Scientist: The target is a segment of human VPS13D, a lipid transfer protein: LKIFISAPYWLINKTGLPLIFRQDNAKTDAAGQFEEHELARSLSPLLFCYADKEQPNLCTMRIGRGIHPEGMPGWCQGFSLDGGSGVRALKVIQQGNRPGLIYNIGIDVKKGRGRYIDTCMVIFAPRYLLDNKSSHKLAFAQREFARGQGTANPEGYISTLPGSSVVFHWPRNDYDQLLCVRLMDVPNCIWSGGFEVNKNNSFHINMRDTLGKCFFLRVEITLRGATYRISFSDTDQLPPPFRIDNFSKVPVVFTQHGVAEPRLRTEVKPMTSLDYAWDEPTL

The starting nanobody is: EVQLVESGGGLVQPGGSLRLSCAASGFTFSSYWMSWVRQAPGKGLEWVATIKQDGSEKYYVDSVKGRFTISRDNAKKSLYLQMNSLRAEDTAVYYCARETVKYSPWGFSYEYDYRGQGTLVTVSS

Backbone model:
């Protein structure tokens, strides 16, 4: 008789949400989970192992049912606890197959050191954090929901005050995962073009008011553990990438190639200059 | 001022049909998801159906799927509910509701910020 004592996985919930874990396709939840874990996130790591030898070594998770008592939390697609950075969408299904509540949860695996080399720490955190380092109050929305000029559908966005941050989850997984931003403290500011947030990147984003005046923010996106931090800052110290100088006596009008929207044309008055960044960053 | 005015309710026999209408004014109708909710005597509000602002997505509570059809005409600022194969349990006051989406770190939820006075539908022999 040989007895293997192996360190299992330590599942660490840093999402702020109640999470319930199970081996994928197993009939029962992982040991060590109780009713209070349905109601609030556990403060202690969950000691997890693949107890069902008839099922693949994959883990799954769901939102605790106490947070949405009339909803039906679903199990996510199975994931390996031996992988690197990843993400899963956790859904709470509503009546009539309406679009449910969605949580984007980042997964970060850290291997043990020294005598704990066979132990994995698996950290779960919100996948996206919108970090407003600008002087403006900002609104954010998935592009499909970023409609109209500044006032349309005012509840269809999430906002941050200057110096504050907020967790973001994609409302829909079946639409393009493109984020839009607008300044809430500029009258009639219109949503920016959509941009990606699921890779490291740095760029300027252009927003306009209804008169066509451009406003800019610096965007910096960095994967920190399980979470993309998407930082927005003023451009005083890092101006937009383009400046258009009109040294002529007549106005010059230009537009981004492939952008047909008439309001996104830009006029440079005679003998003046203006700063510019792409209206549609994905083109 | 936001106004929602329902009409088309009445008495109907089981298996019958009714078409409810809702006239909207005081807001940009085409920018909002719209819903029908109902309240049976002595009971709370029950969500019945929802339609996206452009009409491309429609959702129904399971008890009415296949029997009810929600529709809208953005040019006329009107919302409709075609109710077929009516049953006694469909008896309720039906309200037209303007739906809003409340975002949070937890996702989003549906809320109704305005509703009309309602129109009574009675299904009985």
């Amino acid at each position: 008789l040989k007895i293997f004592i192996s360190a299992p996985y330590w599942l660490i919930n840093k999402t702020g949400l109640p999470l319930i874990f199970r081996q994928d396709n197993a009939k029962t939840d992982a040991a060590g989970q109780f009713e209070e874990h349905e109601l609030a996130r556990s403060l202690s790591p969950l000691l997890f192992c693949y107890a069902d030898k008839e099922q693949p070594n994959l883990c799954t998770m769901r939102i605790g049912r106490g947070i949405h008592p009339e909803g039906m939390p679903g199990w996510c697609q199975g994931f390996s606890l031996d992988g690197g950075s990843g993400v899963r969408a956790l859904k709470v299904i509503q009546q009539g197959n309406r679009p449910g509540l969605i949580y984007n949860i980042g997964i970060d695996v850290k291997k043990g050191r020294g005598r704990y080399i066979d132990t994995c720490m698996v950290i779960f955190a919100p996948r996206y954090l919108l970090d407003n380092k600008s002087s403006h109050k900002l609104a954010f929305a998935q592009r499909e929901f970023a409609r109209g000029q500044g006032t349309a559908n005012p509840e269809g966005y999430i906002s941050t005050l200057p110096g504050s941050s907020v967790v973001f989850h994609w409302p829909r997984n079946d639409y393009d995962q493109l984020l839009c931003v607008r300044l809430m403290d500029v009258p009639n500011c219109i949503w920016s073009g959509g941009f990606e947030v699921n890779k490291n990147n740095s760029f300027h984003i252009n927003m306009r008011d209804t008169l066509g005046k451009c406003f800019f923010l610096r965007v910096e996106i960095t994967l920190r553990g399980a979470t993309y931090r998407i930082s927005f800052s003023d451009t005083d110290q890092l101006p937009p990438p383009f400046r258009i100088d009109n040294f002529s006596k007549v106005p010059v009008v230009f537009t981004q190639h492939g952008v047909a929207e008439p309001r996104l044309r830009t006029e440079v008055k005679p003998m003046t200059s203006l700063d510019y960044a792409w209206d549609e960053p994905t083109l | 001022e936001v106004q929602l005015v329902e009409s088309g309710g009445g008495l109907v026999q089981p298996g019958g049909s009714l078409r409810l209408s809702c006239a909207a004014s005081g807001f940009t109708f085409s920018s909002y998801w719209m819903s029908w909710v109902r309240q049976a005597p002595g009971k709370g509000l029950e969500w019945v159906a929802t339609i996206k602002q452009d009409g491309s997505e429609k959702y129904y509570v399971d008890s009415v799927k296949g029997r009810f059809t929600i529709s809208r005409d953005n040019a006329k600022k009107s919302l409709y509910l075609q109710m077929n194969s009516l049953r006694a349990e469909d008896t309720a006051v039906y309200y037209c509701a303007r739906e809003t989406v409340k975002y949070s770190p937890w996702g989003f939820s549906y809320e109704y910020d305005y509703r009309g006075q309602g129109t009574l539908v009675t299904v009985s022999s």

How does it sit?

Colleague: It has no reliably placed binding mode. Every structure and outcome here is a prediction, with no measured affinity behind it. Numbering runs sequentially along each chain.

Scientist: What does T50->N/V101->I/Y114->H do?

Colleague: It is predicted to be neutral. Position 50 in CDR2 gains an amide, while in CDR3 position 101 grows slightly and 114 takes a smaller ring. Placement remains uncertain, and the start stays the incumbent.

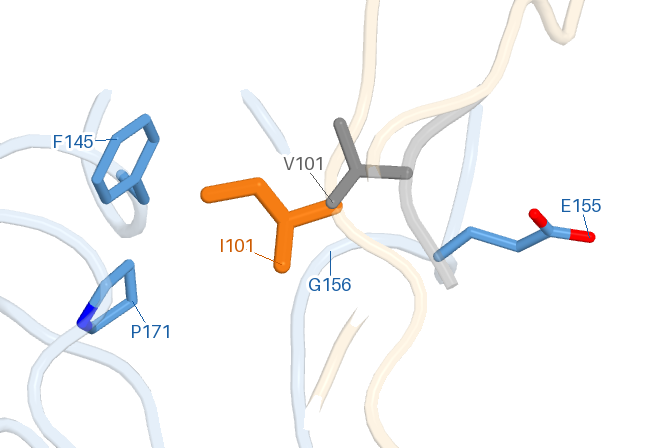
V101->I near target F145, G156 and P171, with the old side chain gray, the new orange and target residues blue. The close-ups each come from a single predicted structure, whose polar contacts are dashed; the description keeps to bonds found in a majority of the models.

Scientist: And T50->N/T100->K/Y114->H?

Colleague: Again, no predicted change. Despite the added positive charge in CDR3, the nanobody finds no definite position, so nothing is kept.

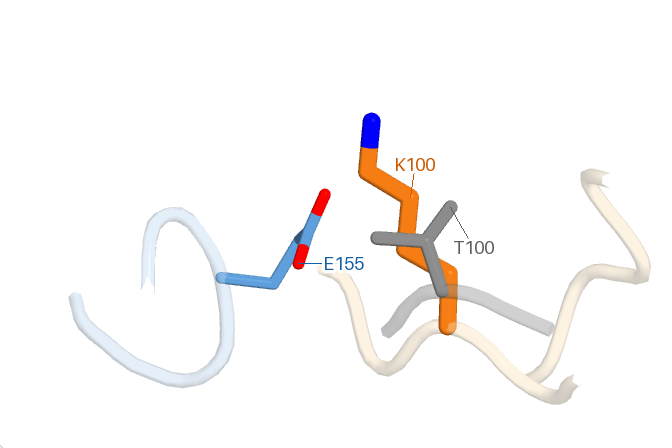
T100->K near target E155.

Scientist: What about V101->F/Y114->H?

Colleague: That comes out ahead in the prediction and becomes the incumbent. A defined pose emerges, with binder F101 against target F145, while H114 makes no lasting contact. Aromatic packing plausibly helps, though neither mutation is tested alone.

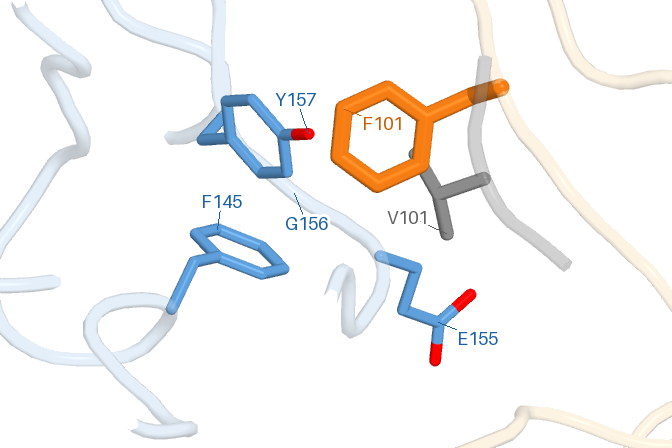
V101->F with target F145, E155, G156 and Y157.

Scientist: Next is F101->L/F108->Y, both in CDR3.

Colleague: The predicted effect is neutral, and the incumbent stays. The pose changes, however. Binder 101 leaves target F145 for L17. Binder 108 leaves target P171 for L17, Y103 and V167, and hydrogen-bonds to the backbones of T15 and V167.

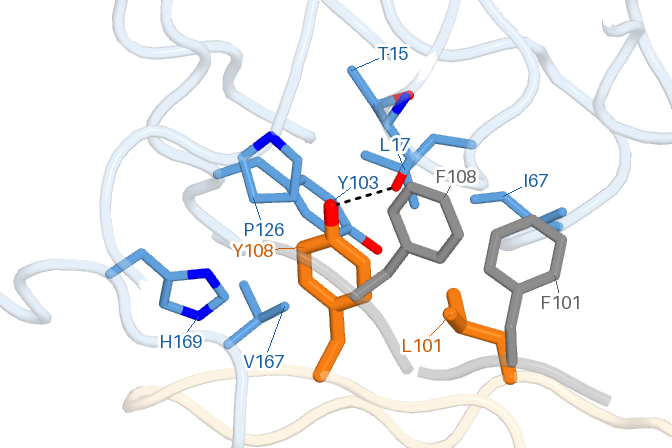
F101->L/F108->Y near target T15, L17 and V167, with the old binder overlaid on the new pose.

Scientist: And S35->H/F101->L/S109->T?

Colleague: Probably a predicted loss. Binder S35 in CDR1 has no persistent contact, and S109 in CDR3 only grazes target L101. With both enlarged and the ring against target F145 removed, placement becomes uncertain. The contacts don't single out a cause.

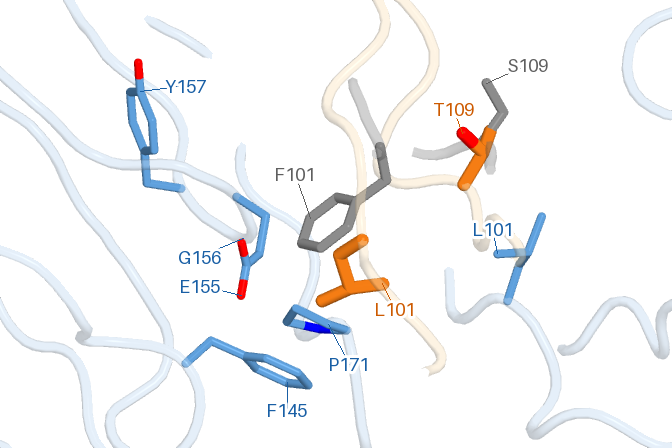
F101->L/S109->T with target L101, F145 and P171.

Scientist: What does the binder's Y103->W do alone?

Colleague: It is strongly disfavored by the calculation. This CDR3 tyrosine nestles among target Y157, I158, F168 and P171, whereas tryptophan leaves no dependable pose. The larger ring may not fit that hydrophobic patch.

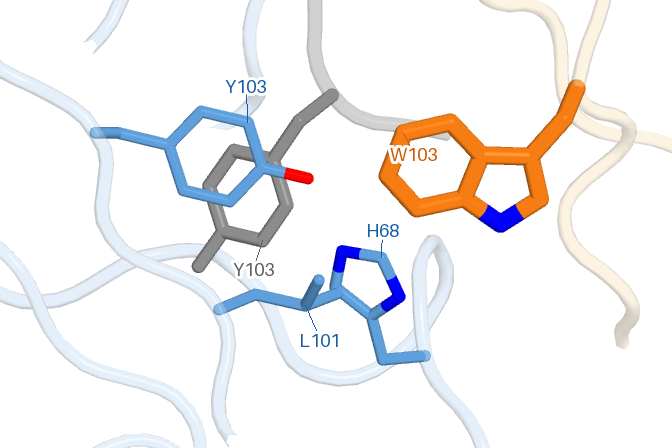
Binder Y103->W near target H68, L101 and Y103, with the old binder overlaid on the new pose.

Scientist: How about T50->Q?

Colleague: It comes out about level in the prediction and isn't kept. Threonine brushes target R98, and the longer glutamine also brushes P99. Elsewhere, CDR1 gains contacts with target R147 and E155, but losses include binder K52's salt bridge to target E144 and binder E57's hydrogen bond to target Y175. These may cancel.

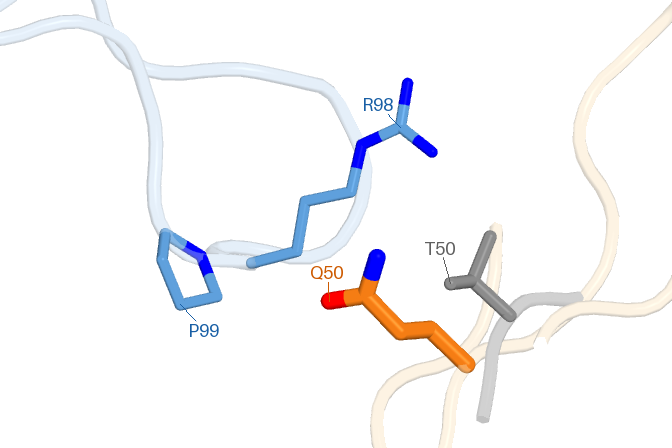
T50->Q beside target R98 and P99.

Scientist: Then Y32->H/Q53->H, in CDR1 and CDR2?

Colleague: A predicted gain, giving a new incumbent. Position 32 still only skims target E155, but 53 goes from grazing target R147 to packing and hydrogen-bonding with it. Neutral histidine offers arginine both a flat face and an acceptor. Binder W33 also gains packing with target F145, and binder Y112 a hydrogen bond to target R98. Credit belongs to the pair of mutations.

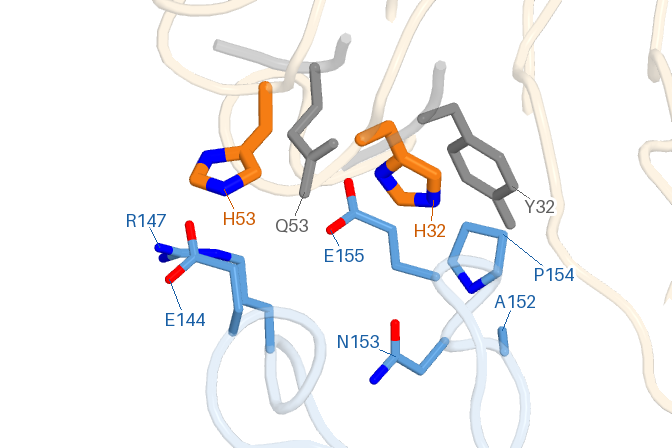
Y32->H/Q53->H with target E144, R147 and E155.

Scientist: What about W106->L/F108->Y in CDR3?

Colleague: The predicted effect is slightly negative. In a changed pose, binder 106 trades target R41 and I67 for the patch around I158, F168 and P171. Binder 108 trades target L101 for T15, L17, Y103 and V167. The new contacts apparently don't quite repay the rearrangement.

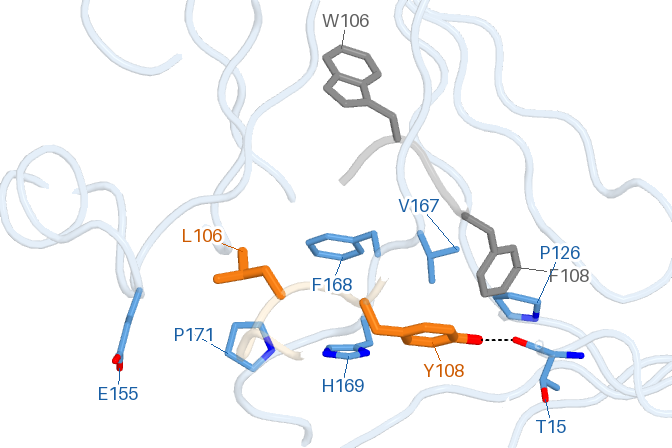
W106->L/F108->Y near target T15, F168 and P171, with the old binder overlaid on the new pose.

Scientist: And H53->Y/F101->L/F108->Y?

Colleague: That is predicted to be deleterious. The nanobody again sits differently, with binder 53 leaving target R147 for A40 and S42. Binder 101 moves from target G156 and P171 to L17, where Y108 joins it. Giving up the arginine contact may contribute.

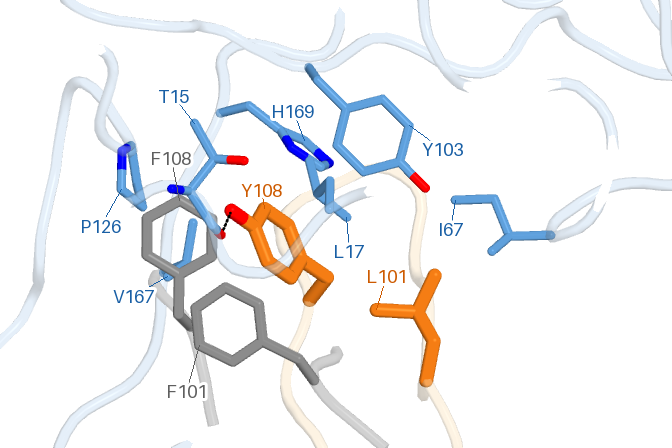
F101->L/F108->Y near target L17, Y103 and V167, with the old binder overlaid on the new pose.

Scientist: How does W33->Y/H53->Y fare?

Colleague: It is predicted to be neutral, so the incumbent holds. Either ring at CDR1 position 33 rests against target F145. Binder Y53 keeps target R147 and adds hydrogen bonds to E144. CDR3 gains polar contacts with target E155 but loses packing against G156 and Y157, perhaps an even exchange.

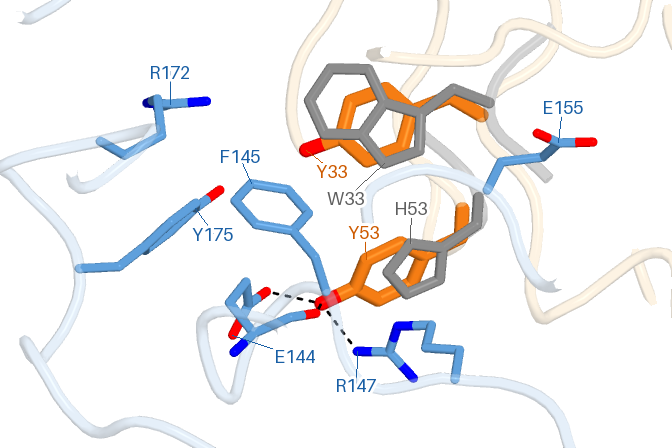
W33->Y/H53->Y with target E144, F145 and R147.

Scientist: What happens with F101->L/W106->H?

Colleague: It is favored by the calculation and carried forward. Binder L101 keeps target P171, adds F145, and replaces packing against G156 with a hydrogen bond between backbones. Binder H106 releases target R41, keeps I67, and bonds through its backbone to target Y103. Binder Y59 also gains a hydrogen bond to target R172. The smaller side chains may together let the loop settle closer.

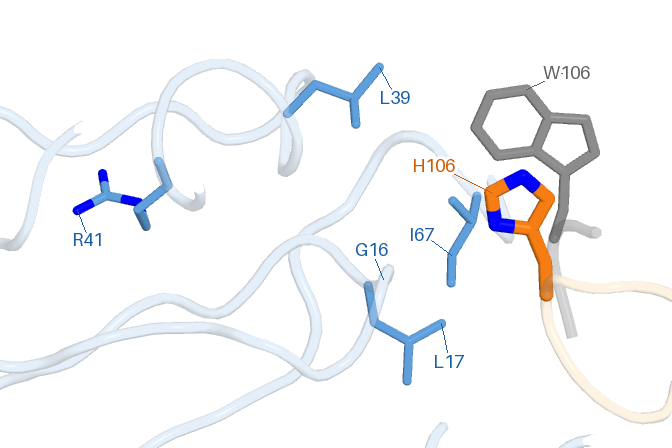
W106->H with target L17, R41 and I67.

Scientist: And H53->Y/H106->L/F108->Y?

Colleague: A large predicted loss. The pose shifts, taking binder 53 from target R147 to E36 and A40. Binder L106 leaves target I67 and occupies G156, I158 and P171, formerly covered by binder F108, while Y108 moves to the region around target L17. This arrangement seems a poor substitute.

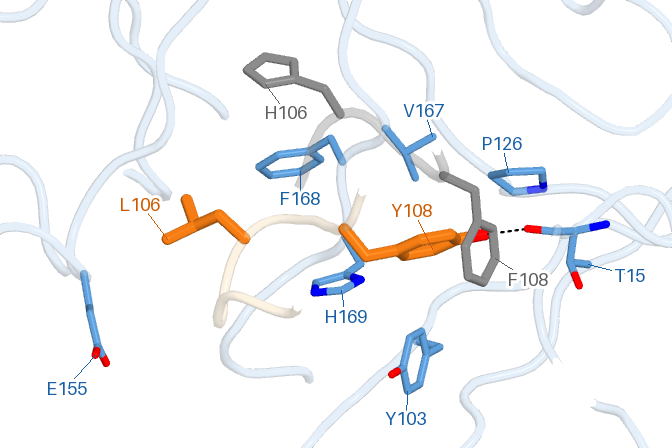
H106->L/F108->Y near target T15, V167 and H169, with the old binder overlaid on the new pose.

Scientist: What of the trial with H106->W/F108->Y/S109->T?

Colleague: It comes out behind in the prediction. Tryptophan regains target R41, tyrosine exchanges target G156 for H169, and threonine only skims target H68 and L101. Farther away, binder E57 loses packing with target Y175, and binder Y59 and Y60 lose hydrogen bonds to target R172 and N97. Changes in CDR3 apparently loosen the CDR2 side.

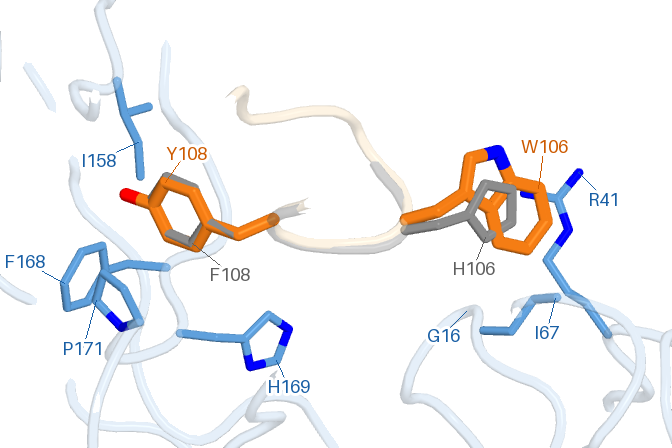
H106->W/F108->Y with target R41, I67, I158 and P171.

Scientist: And H106->L/F108->Y?

Colleague: The predicted effect is strongly negative. Leucine preserves histidine's contacts, while tyrosine loses target I158. The same contacts of binder E57, Y59 and Y60 disappear, although binder H32 gains hydrogen bonds to target N153 and E155. A hydroxyl may suit the nonpolar patch poorly, but the contacts don't fully explain so large a drop.

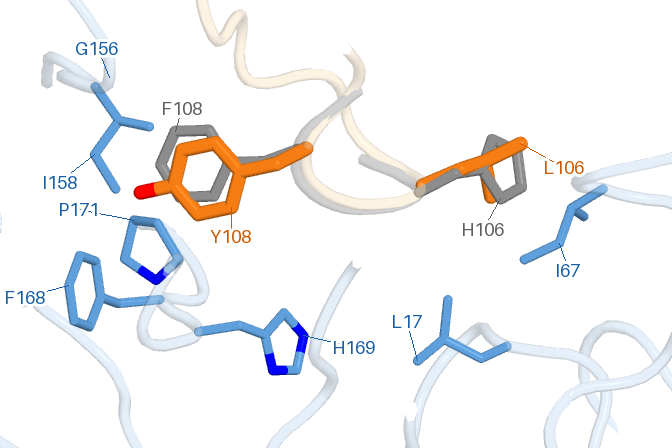
H106->L/F108->Y with target I67, G156, I158 and P171.

Scientist: Which design is best overall?

Colleague: The one carrying Y32->H/Q53->H/V101->L/W106->H/Y114->H: EVQLVESGGGLVQPGGSLRLSCAASGFTFSSHWMSWVRQAPGKGLEWVATIKHDGSEKYYVDSVKGRFTISRDNAKKSLYLQMNSLRAEDTAVYYCARETLKYSPHGFSYEYDHRGQGTLVTVSS

It comes out far ahead of the start in the prediction, with moderate confidence in its interface.

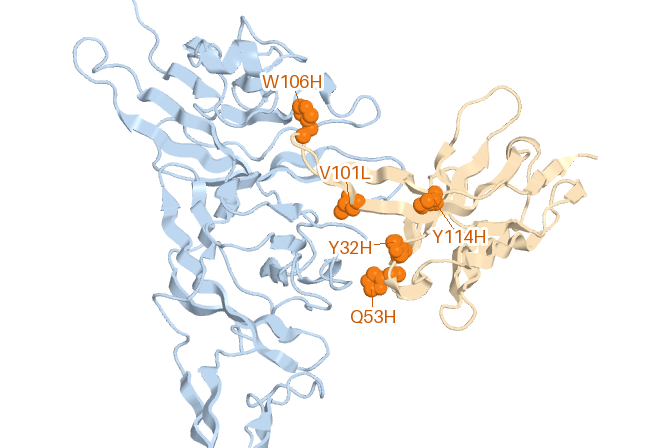
The final complex, with the target pale blue, the binder pale orange and side chains differing from the start as orange spheres.

Scientist: So what does this target want?

Colleague: The predictions favor a CDR3 that covers hydrophobic surface: binder L101 on target F145 and P171, binder Y103 on target I158 and V166, and binder F108 on target I158 and P171. Compact histidine at 106, against target I67, is favored together with leucine at 101.

Around that core, they favor an aromatic at 33 against target F145 and a hydrogen-bonding ring at 53 beside target R147. Charges are complementary, with binder K52, E57 and E99 meeting target E144, R172 and R98 respectively. Binder Y59, Y110 and Y112 also gather around target R98.

They argue against tryptophan at binder 103 and combinations that cost the contacts of binder 59 and 60. Tyrosine at 108 and leucine at 106 never feature in a predicted gain and often accompany a changed pose, though neither is tested alone.